The target was an HPt domain-containing protein from Flavobacteriaceae.

Target sequence: METPNLKVIQQYAQGDAETEKILLDIVIEEFPEEKENYYLHLEAKDSKKTQEAVHKIKHKISILGLEKSYEIANTYEANLLENNFDLQNEFHQILENITSFIASL

Starting nanobody, numbered sequentially along its chain: QVQLQESGGGLVQAGGSLRLSCAASGTISIIRSMGWYRQAPGKEREFVATINRYRNTAYADSVKGRFTISRDNAKNTVYLQMNSLKPEDTAVYYCAVRLNYYTEDLYWGQGTQVTVSS

The two are predicted to dock like this:
Amino acid sequence: METPNLKVIQQYAQGDAETEKILLDIVIEEFPEEKENYYLHLEAKDSKKTQEAVHKIKHKISILGLEKSYEIANTYEANLLENNFDLQNEFHQILENITSFIASL
Amino acid sequence: QVQLQESGGGLVQAGGSLRLSCAASGTISIIRSMGWYRQAPGKEREFVATINRYRNTAYADSVKGRFTISRDNAKNTVYLQMNSLKPEDTAVYYCAVRLNYYTEDLYWGQGTQVTVSS
């Protein structure tokens, strides 16, 4: 299981602790609503709006250093454009990994 | 345990309006989303509309532009304003709430009948 980490944030901040905190705080503040909005459109089976929600969440996946999860999200996003929900369960696991990571901070 | 009490159903002529309400009680958990499903005779239950605690909304294509969902967080109550009603909207309307995302379980009300005459 790929684990969220702060390496990308640390590289971007170049050792500036204040910048690291700002970037991490943005993830903590924004991710819960992005996750809930994704599930809202999934419940409606609106594949276009679900894809848009996945696209937004990919930014958080990337900044948390989740390279393999980003590839899964890319494929899931492409599937959704074709009204195909393959990789839904894999994407949901990524969301829970991020949720658990945020809770541990 | 969450308890759901629906109201506002009835008989209305085509082109008319109804407003459904559903009050949730008996839970200390945050209600993540509240919504409406409907089931017409001989058909499967279908999604109508949902609203999350951030007030983002989603609608079935068949009701977009005619139905509006809203919620009152202080009362734990969800509303469905149904305008421009058609005979095809005739169904039992069920309130549904979601308490978490790691199960796909919805908690259901008993349903309220909406009948749209031509």
């Amino acid at each position: 299981m790929e684990t969220p980490n702060l390496k990308v944030i640390q590289q971007y901040a170049q050792g500036d602790a204040e910048t690291e905190k700002i970037l991490l705080d943005i993830v903590i503040e924004e991710f819960p609503e992005e996750k809930e909005n994704y599930y809202l459109h999934l419940e409606a089976k609106d594949s276009k709006k679900t894809q848009e929600a996945v696209h937004k969440i990919k930014h958080k996946i990337s900044i948390l250093g989740l390279e393999k999860s980003y590839e899964i999200a890319n494929t899931y996003e492409a599937n959704l454009l074709e009204n195909n929900f393959d990789l839904q369960n894999e994407f949901h696991q990524i969301l829970e990994n991020i949720t658990s990571f945020i809770a541990s901070l | 345990q969450v308890q759901l009490q629906e109201s506002g159903g009835g008989l209305v002529q085509a082109g008319g309006s109804l407003r459904l309400s559903c009050a949730a009680s008996g839970t200390i958990s945050i209600i993540r989303s509240m919504g409406w499903y409907r089931q017409a005779p001989g058909k499967e239950r279908e999604f109508v509309a949902t609203i999350n605690r951030y007030r983002n909304t989603a609608y079935a294509d068949s009701v977009k532009g005619r139905f509006t969902i809203s919620r009152d967080n202080a009362k734990n109550t969800v509303y469905l304003q149904m305008n421009s009603l058609k005979p095809e909207d005739t169904a039992v309307y069920y309130c549904a709430v979601r308490l978490n995302y790691y199960t796909e379980d919805l908690y259901w009300g008993q349903g309220t009948q909406v009948t749209v005459s031509s």

All structures and outcomes here were predicted computationally, and none was tested by experiment.

The first mutant, Arg53Ile with Tyr54Phe in the binder's CDR2, ranked higher than the starting design and became the incumbent. Ile53 still lay against the target's Glu36, though without arginine's salt bridge, and Phe54 added target Pro32 to its contacts with Glu33 and Glu36. The binder's Asn52 and Asn56 also gained hydrogen bonds to target Asn37, so a better-seated loop may have outweighed the lost charge pair.

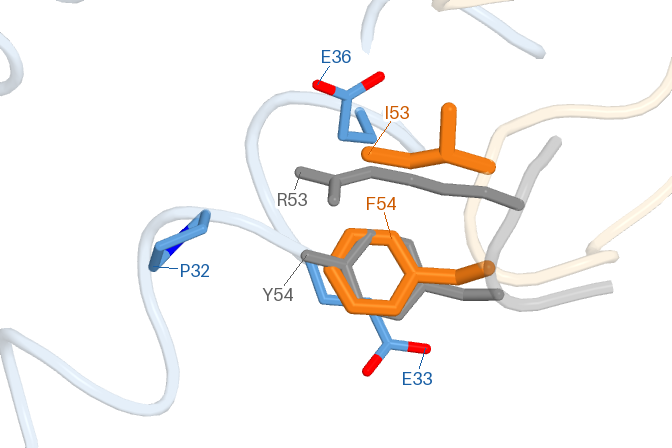
Arg53Ile and Tyr54Phe, old side chains in gray and new in orange, with target Pro32, Glu33 and Glu36 in blue. Each close-up shows one of several predicted models, with close polar atoms joined by dashes; the description keeps to bonds found in a majority of the models.

Asn56Lys and Ala58Val, both in CDR2, ranked far lower than the incumbent. Lys56 traded hydrogen bonds with target Glu33 and Asn37 for a salt bridge to Glu33, while Val58 reached target Ala44 as well as Leu40. The binder's Asn52 also lost its bond to Asn37, suggesting that this polar network mattered more than the added contacts.

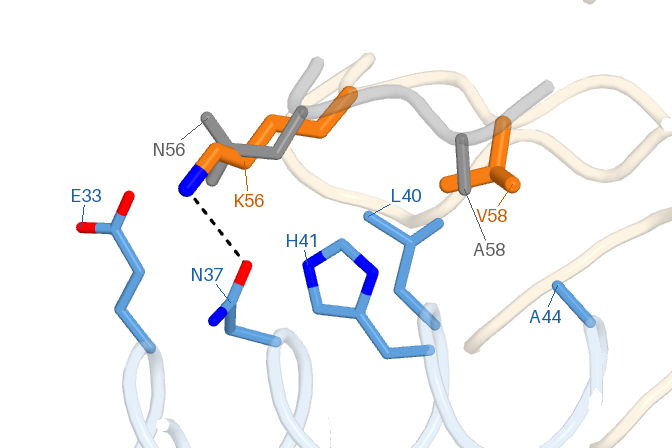
Asn56Lys and Ala58Val with target Glu33, Asn37, Leu40 and Ala44.

Combining Thr57Ala in CDR2 with Tyr102Asp and Glu104Ser in CDR3 raised the rank, and all three were kept. Tyr102 had only grazed target Glu96; Asp102 hydrogen-bonded to target His92, despite sitting near Glu96's like charge. Positions 57 and 104 made little or no contact, but the binder's Arg98 gained a salt bridge to target Glu43. Either new interaction could have helped.

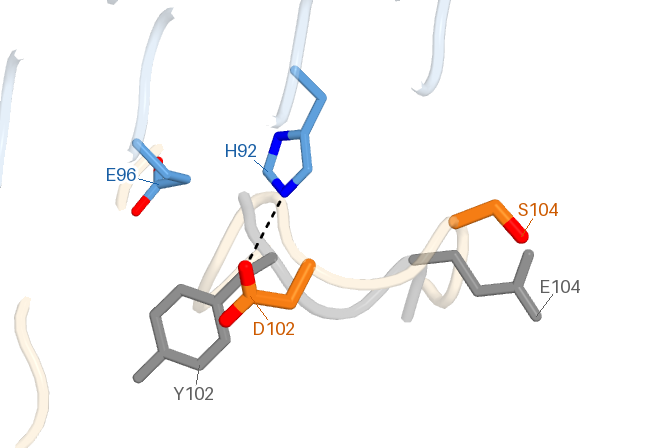
Tyr102Asp and Glu104Ser with target His92 and Glu96.

The next mutant joined Thr50Lys and Phe54His in CDR2 to Tyr101Trp in CDR3, and ranked far lower. It could not be placed reliably on the target. Thr50 had fitted against target Leu40 and bonded to Glu43, and a long lysine may have crowded that spot, but no one change could be blamed.

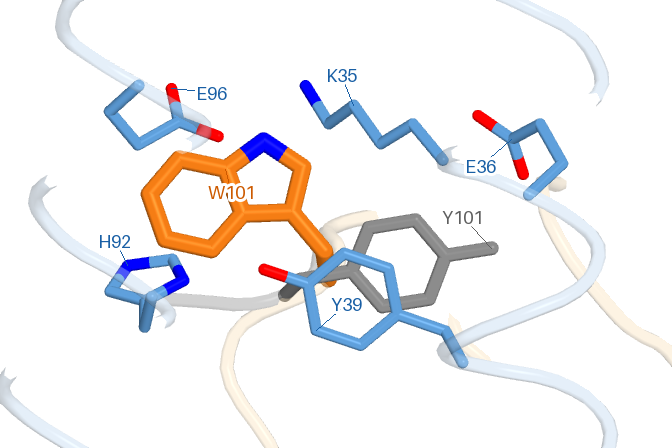
Tyr101Trp, overlaid on the incumbent's pose, with target Lys35, Glu36 and Tyr39.

Thr103Val in CDR3 left the rank essentially unchanged and was not kept. Neither side chain touched the target consistently, so exchanging a hydroxyl for a methyl presumably had little to disturb.

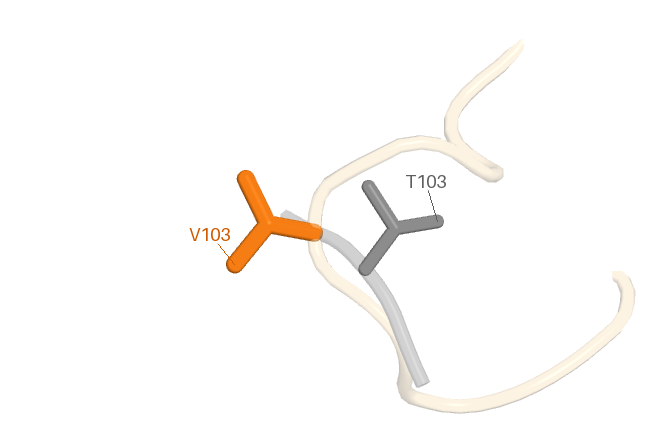
Thr103Val, with no target residue near enough to draw.

Tyr101Phe in CDR3 ranked about level with the incumbent, which stayed. Without the hydroxyl, the residue lost its hydrogen bond and packing with target Glu36, but its ring still rested on target Tyr39. That bond therefore seemed dispensable.

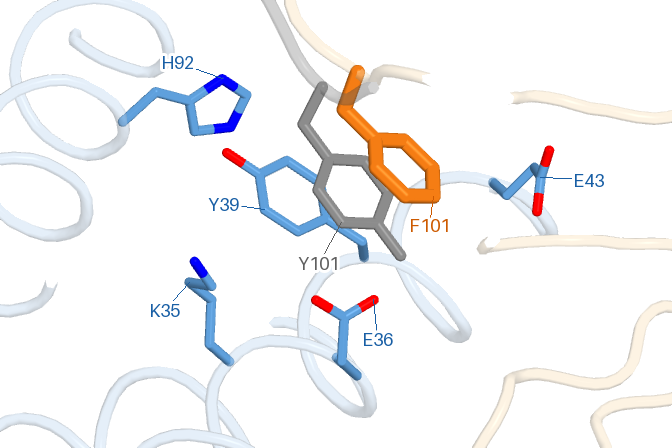
Tyr101Phe with target Lys35, Glu36 and Tyr39.

With Ser33Met in CDR1, Ile51Lys in CDR2 and Leu106Val in CDR3, the design ranked far lower. Ser33's hydrogen bond to target Glu43 gave way to methionine packing against Tyr39 and Glu43, and the binder's Asn56 lost its bond to target Glu33. Positions 51 and 106 scarcely met the target, although a charge at the usually inward-facing position 51 may have unsettled CDR2.

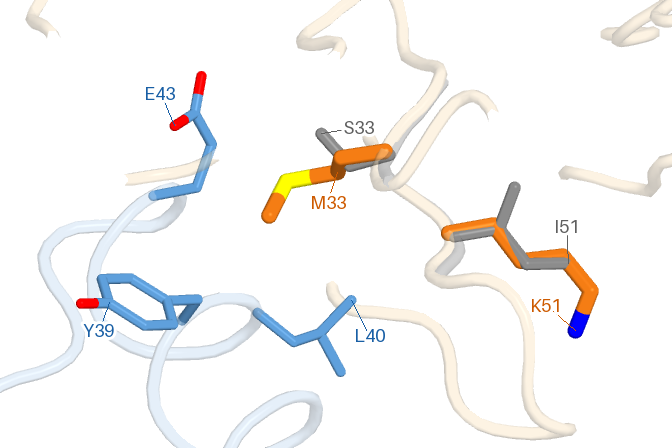
Ser33Met and Ile51Lys with target Tyr39, Leu40 and Glu43.

Ile53Met in CDR2, together with Asp102Tyr and Leu106Arg in CDR3, ranked lower. Met53 maintained contact with target Glu36, while Tyr102 leaned on target Glu96 and gave up the bond to His92. Arg106 formed a salt bridge with target Glu43, but the binder's Ser33 and Arg98 lost their hold on it, so the new arginine may merely have displaced existing partners.

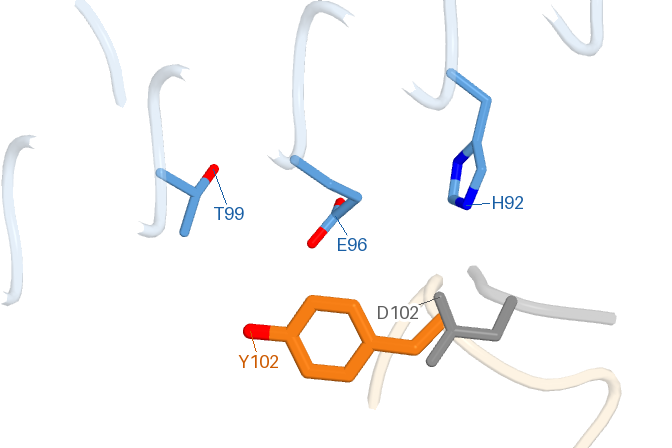
Asp102Tyr with target His92, Glu96 and Thr99.

Pairing Thr50Ser in CDR2 with Tyr101His in CDR3 made no real difference to the rank, and neither was retained. Ser50 preserved the hydrogen bond to target Glu43 but lost threonine's packing, and His101 reproduced tyrosine's contacts with target Glu36 and Tyr39. A small hydroxyl side chain and a polar ring were apparently adequate substitutes.

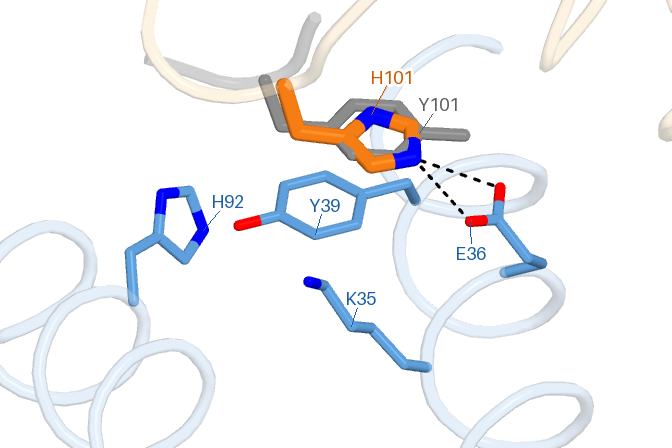
Tyr101His with target Lys35, Glu36 and Tyr39.

The CDR2 mutant Ile51Leu with Asn52Gln ranked far lower, with no dependable binding position. Ile51 had only brushed target Leu40, whereas Asn52 had lain against it and hydrogen-bonded to target Asn37 and the backbone of Glu36. Glutamine carries the same amide one carbon farther out, which may have spoiled that geometry.

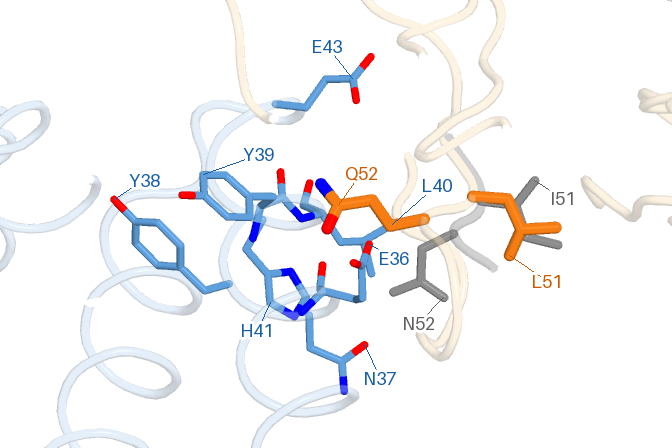
Ile51Leu and Asn52Gln, overlaid on the incumbent's pose, with target Glu36, Asn37 and Leu40.

Ala57Tyr in CDR2 and Arg98Tyr in CDR3 lowered the rank. Tyr57 just skimmed target Leu40 and His41, and Tyr98 replaced a salt bridge to target Glu43 with simple packing. The binder's Arg32 picked up a bridge to Glu43, but this apparently did not compensate.

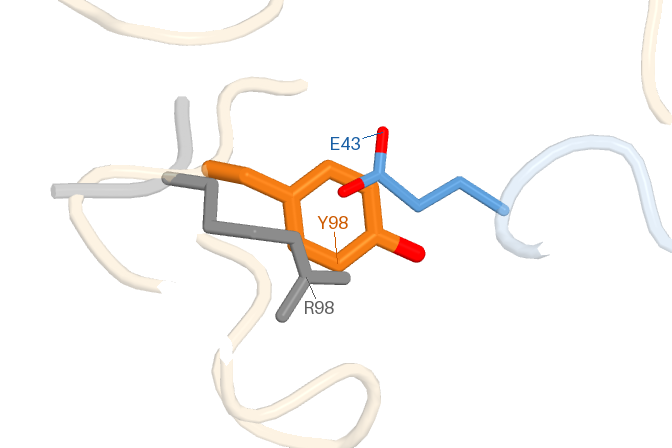
Arg98Tyr with target Glu43.

Arg32Val in CDR1 plus Asn52Val in CDR2 ranked far lower, and the modelled complex was uncertain. Valine could supply neither Arg32's salt bridge to target Glu36 nor Asn52's side-chain hydrogen bonds, so the binder had probably lost its anchoring there.

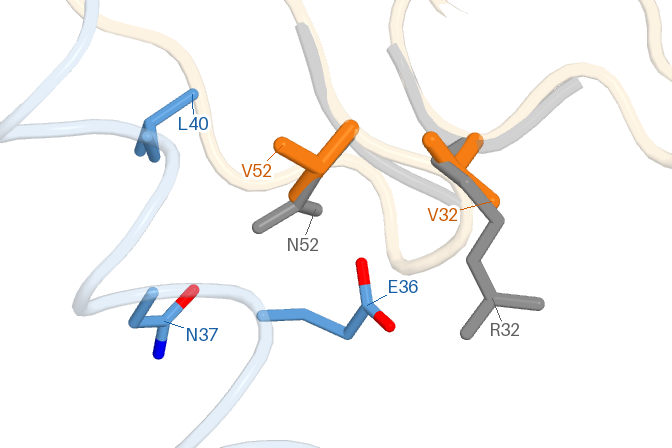
Arg32Val and Asn52Val, overlaid on the incumbent's pose, with target Glu36, Asn37 and Leu40.

On its own, Arg32Glu in CDR1 ranked far lower. No trustworthy pose emerged. In the incumbent's arrangement, the change would have turned attraction to target Glu36 into repulsion, a likely problem on so acidic a surface.

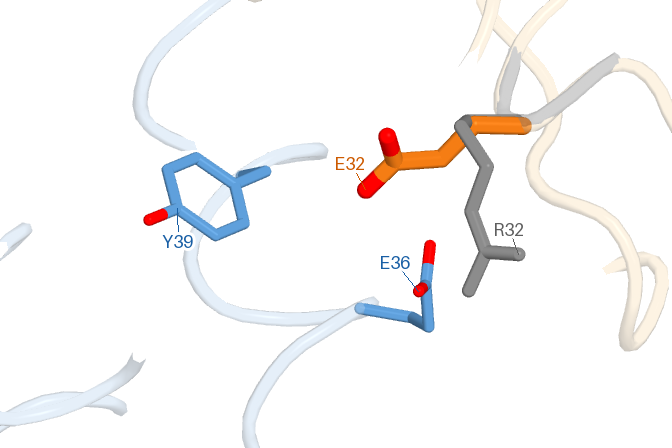
Arg32Glu, overlaid on the incumbent's pose, with target Glu36 and Tyr39.

The single CDR2 change Asn52Lys sent the rank far lower. The binder adopted a different pose, with Lys52 only glancing against target Glu30 in place of asparagine's contacts with Glu36, Asn37 and Leu40. Taken with the glutamine and valine mutants, this suggested a site suited specifically to a short amide.

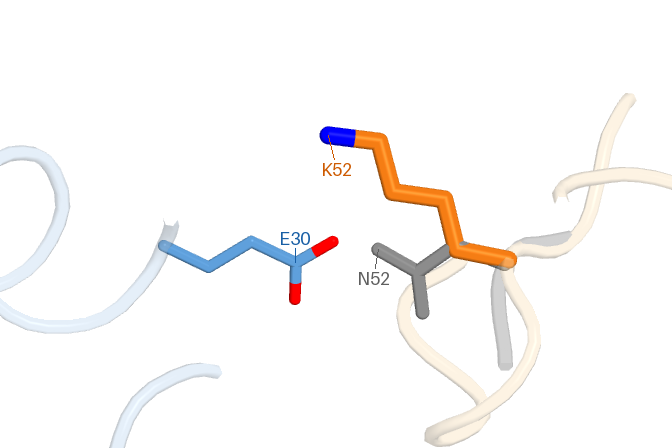
Asn52Lys with target Glu30, the incumbent overlaid on the new pose.

A mutant carrying Phe54Met in CDR2 and Tyr101Leu in CDR3 ranked lower. Met54 touched target Glu33 but no longer Pro32 or Glu36, and Leu101 packed without a hydrogen bond. The binder's Ser33, Asn52 and Asn56 also lost bonds, hinting that one or both rings had helped hold the loops in place.

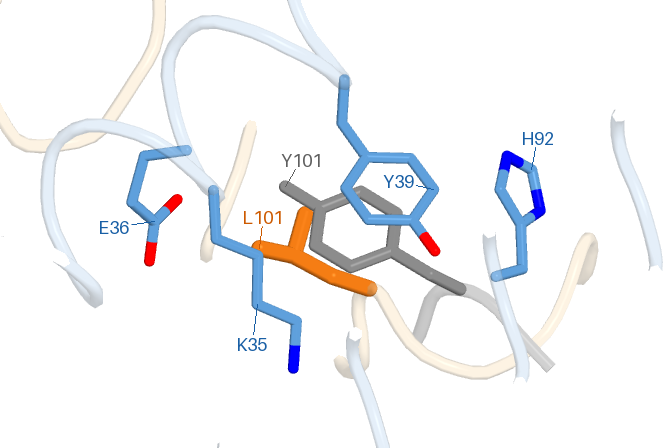
Tyr101Leu with target Lys35, Glu36 and Tyr39.

When Phe54Met was paired with Asn56Phe in CDR2, the design ranked far lower. Met54 again missed target Pro32, and Phe56, unable to bond to target Glu33 and Asn37, hardly reached Leu40. Both mutants that replaced Asn56 thus fell steeply, pointing to its amide, though neither changed it alone.

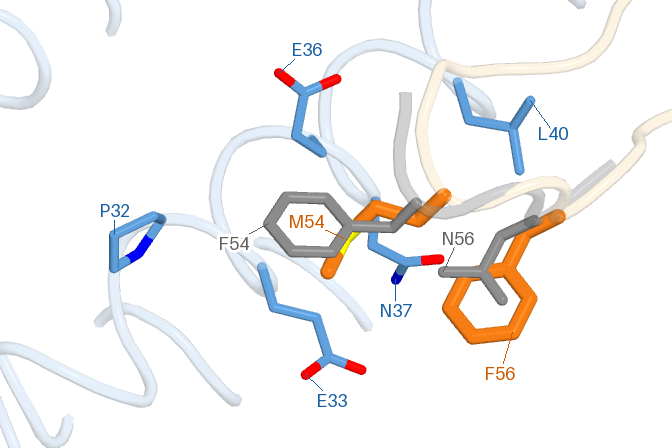
Phe54Met and Asn56Phe with target Pro32, Glu33, Asn37 and Leu40.

Ile51Trp in CDR2, with Tyr101Trp and Asp102Ile in CDR3, ranked far lower. Trp101 kept tyrosine's contacts with target Glu36 and Tyr39, while Ile102 lost the bond to target His92. The contacts hardly explained so large a drop; bulky Trp51, with no stable target contact, may have strained the nanobody itself.

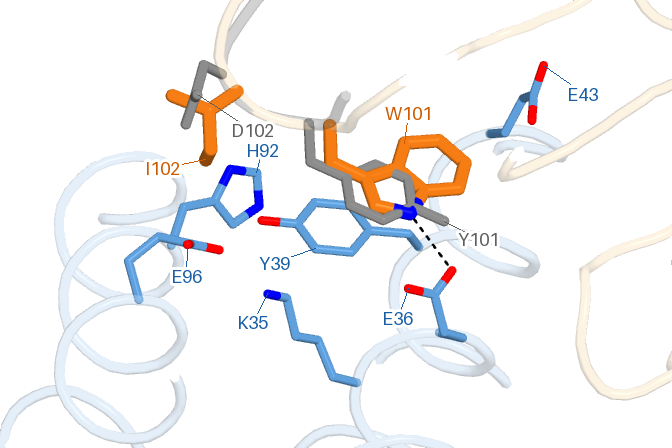
Tyr101Trp and Asp102Ile with target Glu36, Tyr39, His92 and Glu96.

Asp105Leu in CDR3 ranked higher and became the incumbent. Neither residue made lasting contact with the target, so the effect was probably indirect, through the loop's shape or the removal of a negative charge. The binder's Thr103 now settled against target Leu42 and Glu43, and Tyr101 against target Lys35, while Asp102 no longer sat close to target Glu96. In exchange, binder Tyr37 lost its bond to Glu43, and Asn52 its contact with target Leu40.

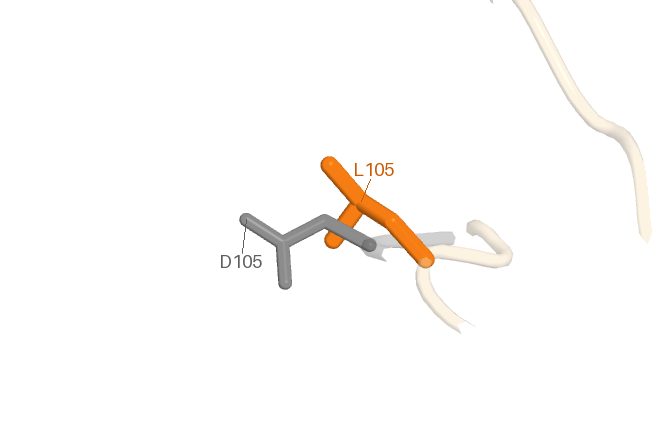
Asp105Leu, with no target residue near enough to draw.

Arg32His in CDR1 ranked lower than this new incumbent. His32 hydrogen-bonded to target Glu36 and lay against it, but the salt bridge was gone, as was the one between binder Arg98 and target Glu43. Binder Thr103 also lost its new packing. A mostly neutral histidine seemed only a partial substitute for arginine.

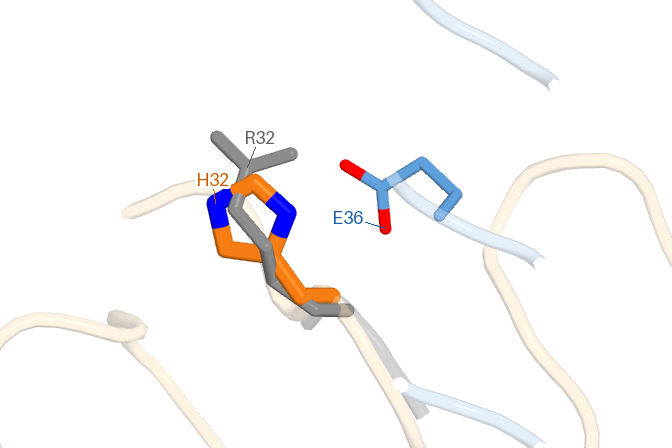
Arg32His with target Glu36.

The best design overall was the one completed by Asp105Leu, which also carried Arg53Ile, Tyr54Phe, Thr57Ala, Tyr102Asp and Glu104Ser. It ranked far higher than the start, with a confidently predicted interface.

Final sequence: QVQLQESGGGLVQAGGSLRLSCAASGTISIIRSMGWYRQAPGKEREFVATINIFRNAAYADSVKGRFTISRDNAKNTVYLQMNSLKPEDTAVYYCAVRLNYDTSLLYWGQGTQVTVSS

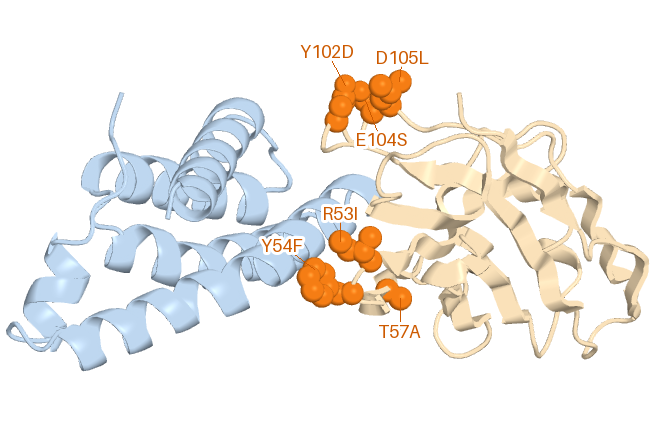
The final complex, target in pale blue and binder in pale orange, with side chains that differ from the start as orange spheres.

The predictions favored a binder that met the target's acidic helix with well-placed charges and short polar side chains. Binder Arg32 and Arg98 paired with target Glu36 and Glu43, Asn52 and Asn56 bonded around target Asn37, and small hydroxyl residues at 33 and 50 sat beside Glu43. For packing, they favored Ile53 and Phe54 over the target's Pro32 to Glu36 stretch, and a ring at 101 against target Tyr39, whether tyrosine, phenylalanine or histidine. Leucine at 105 helped without steady contact of its own. They disfavored removing or reversing the charge at 32 and replacing either asparagine, and every mutant that altered Ile51 fell sharply, though always alongside other changes. New salt bridges brought no predicted benefit in mutants that lost the established hydrogen bonds of Ser33, Asn52 or Asn56.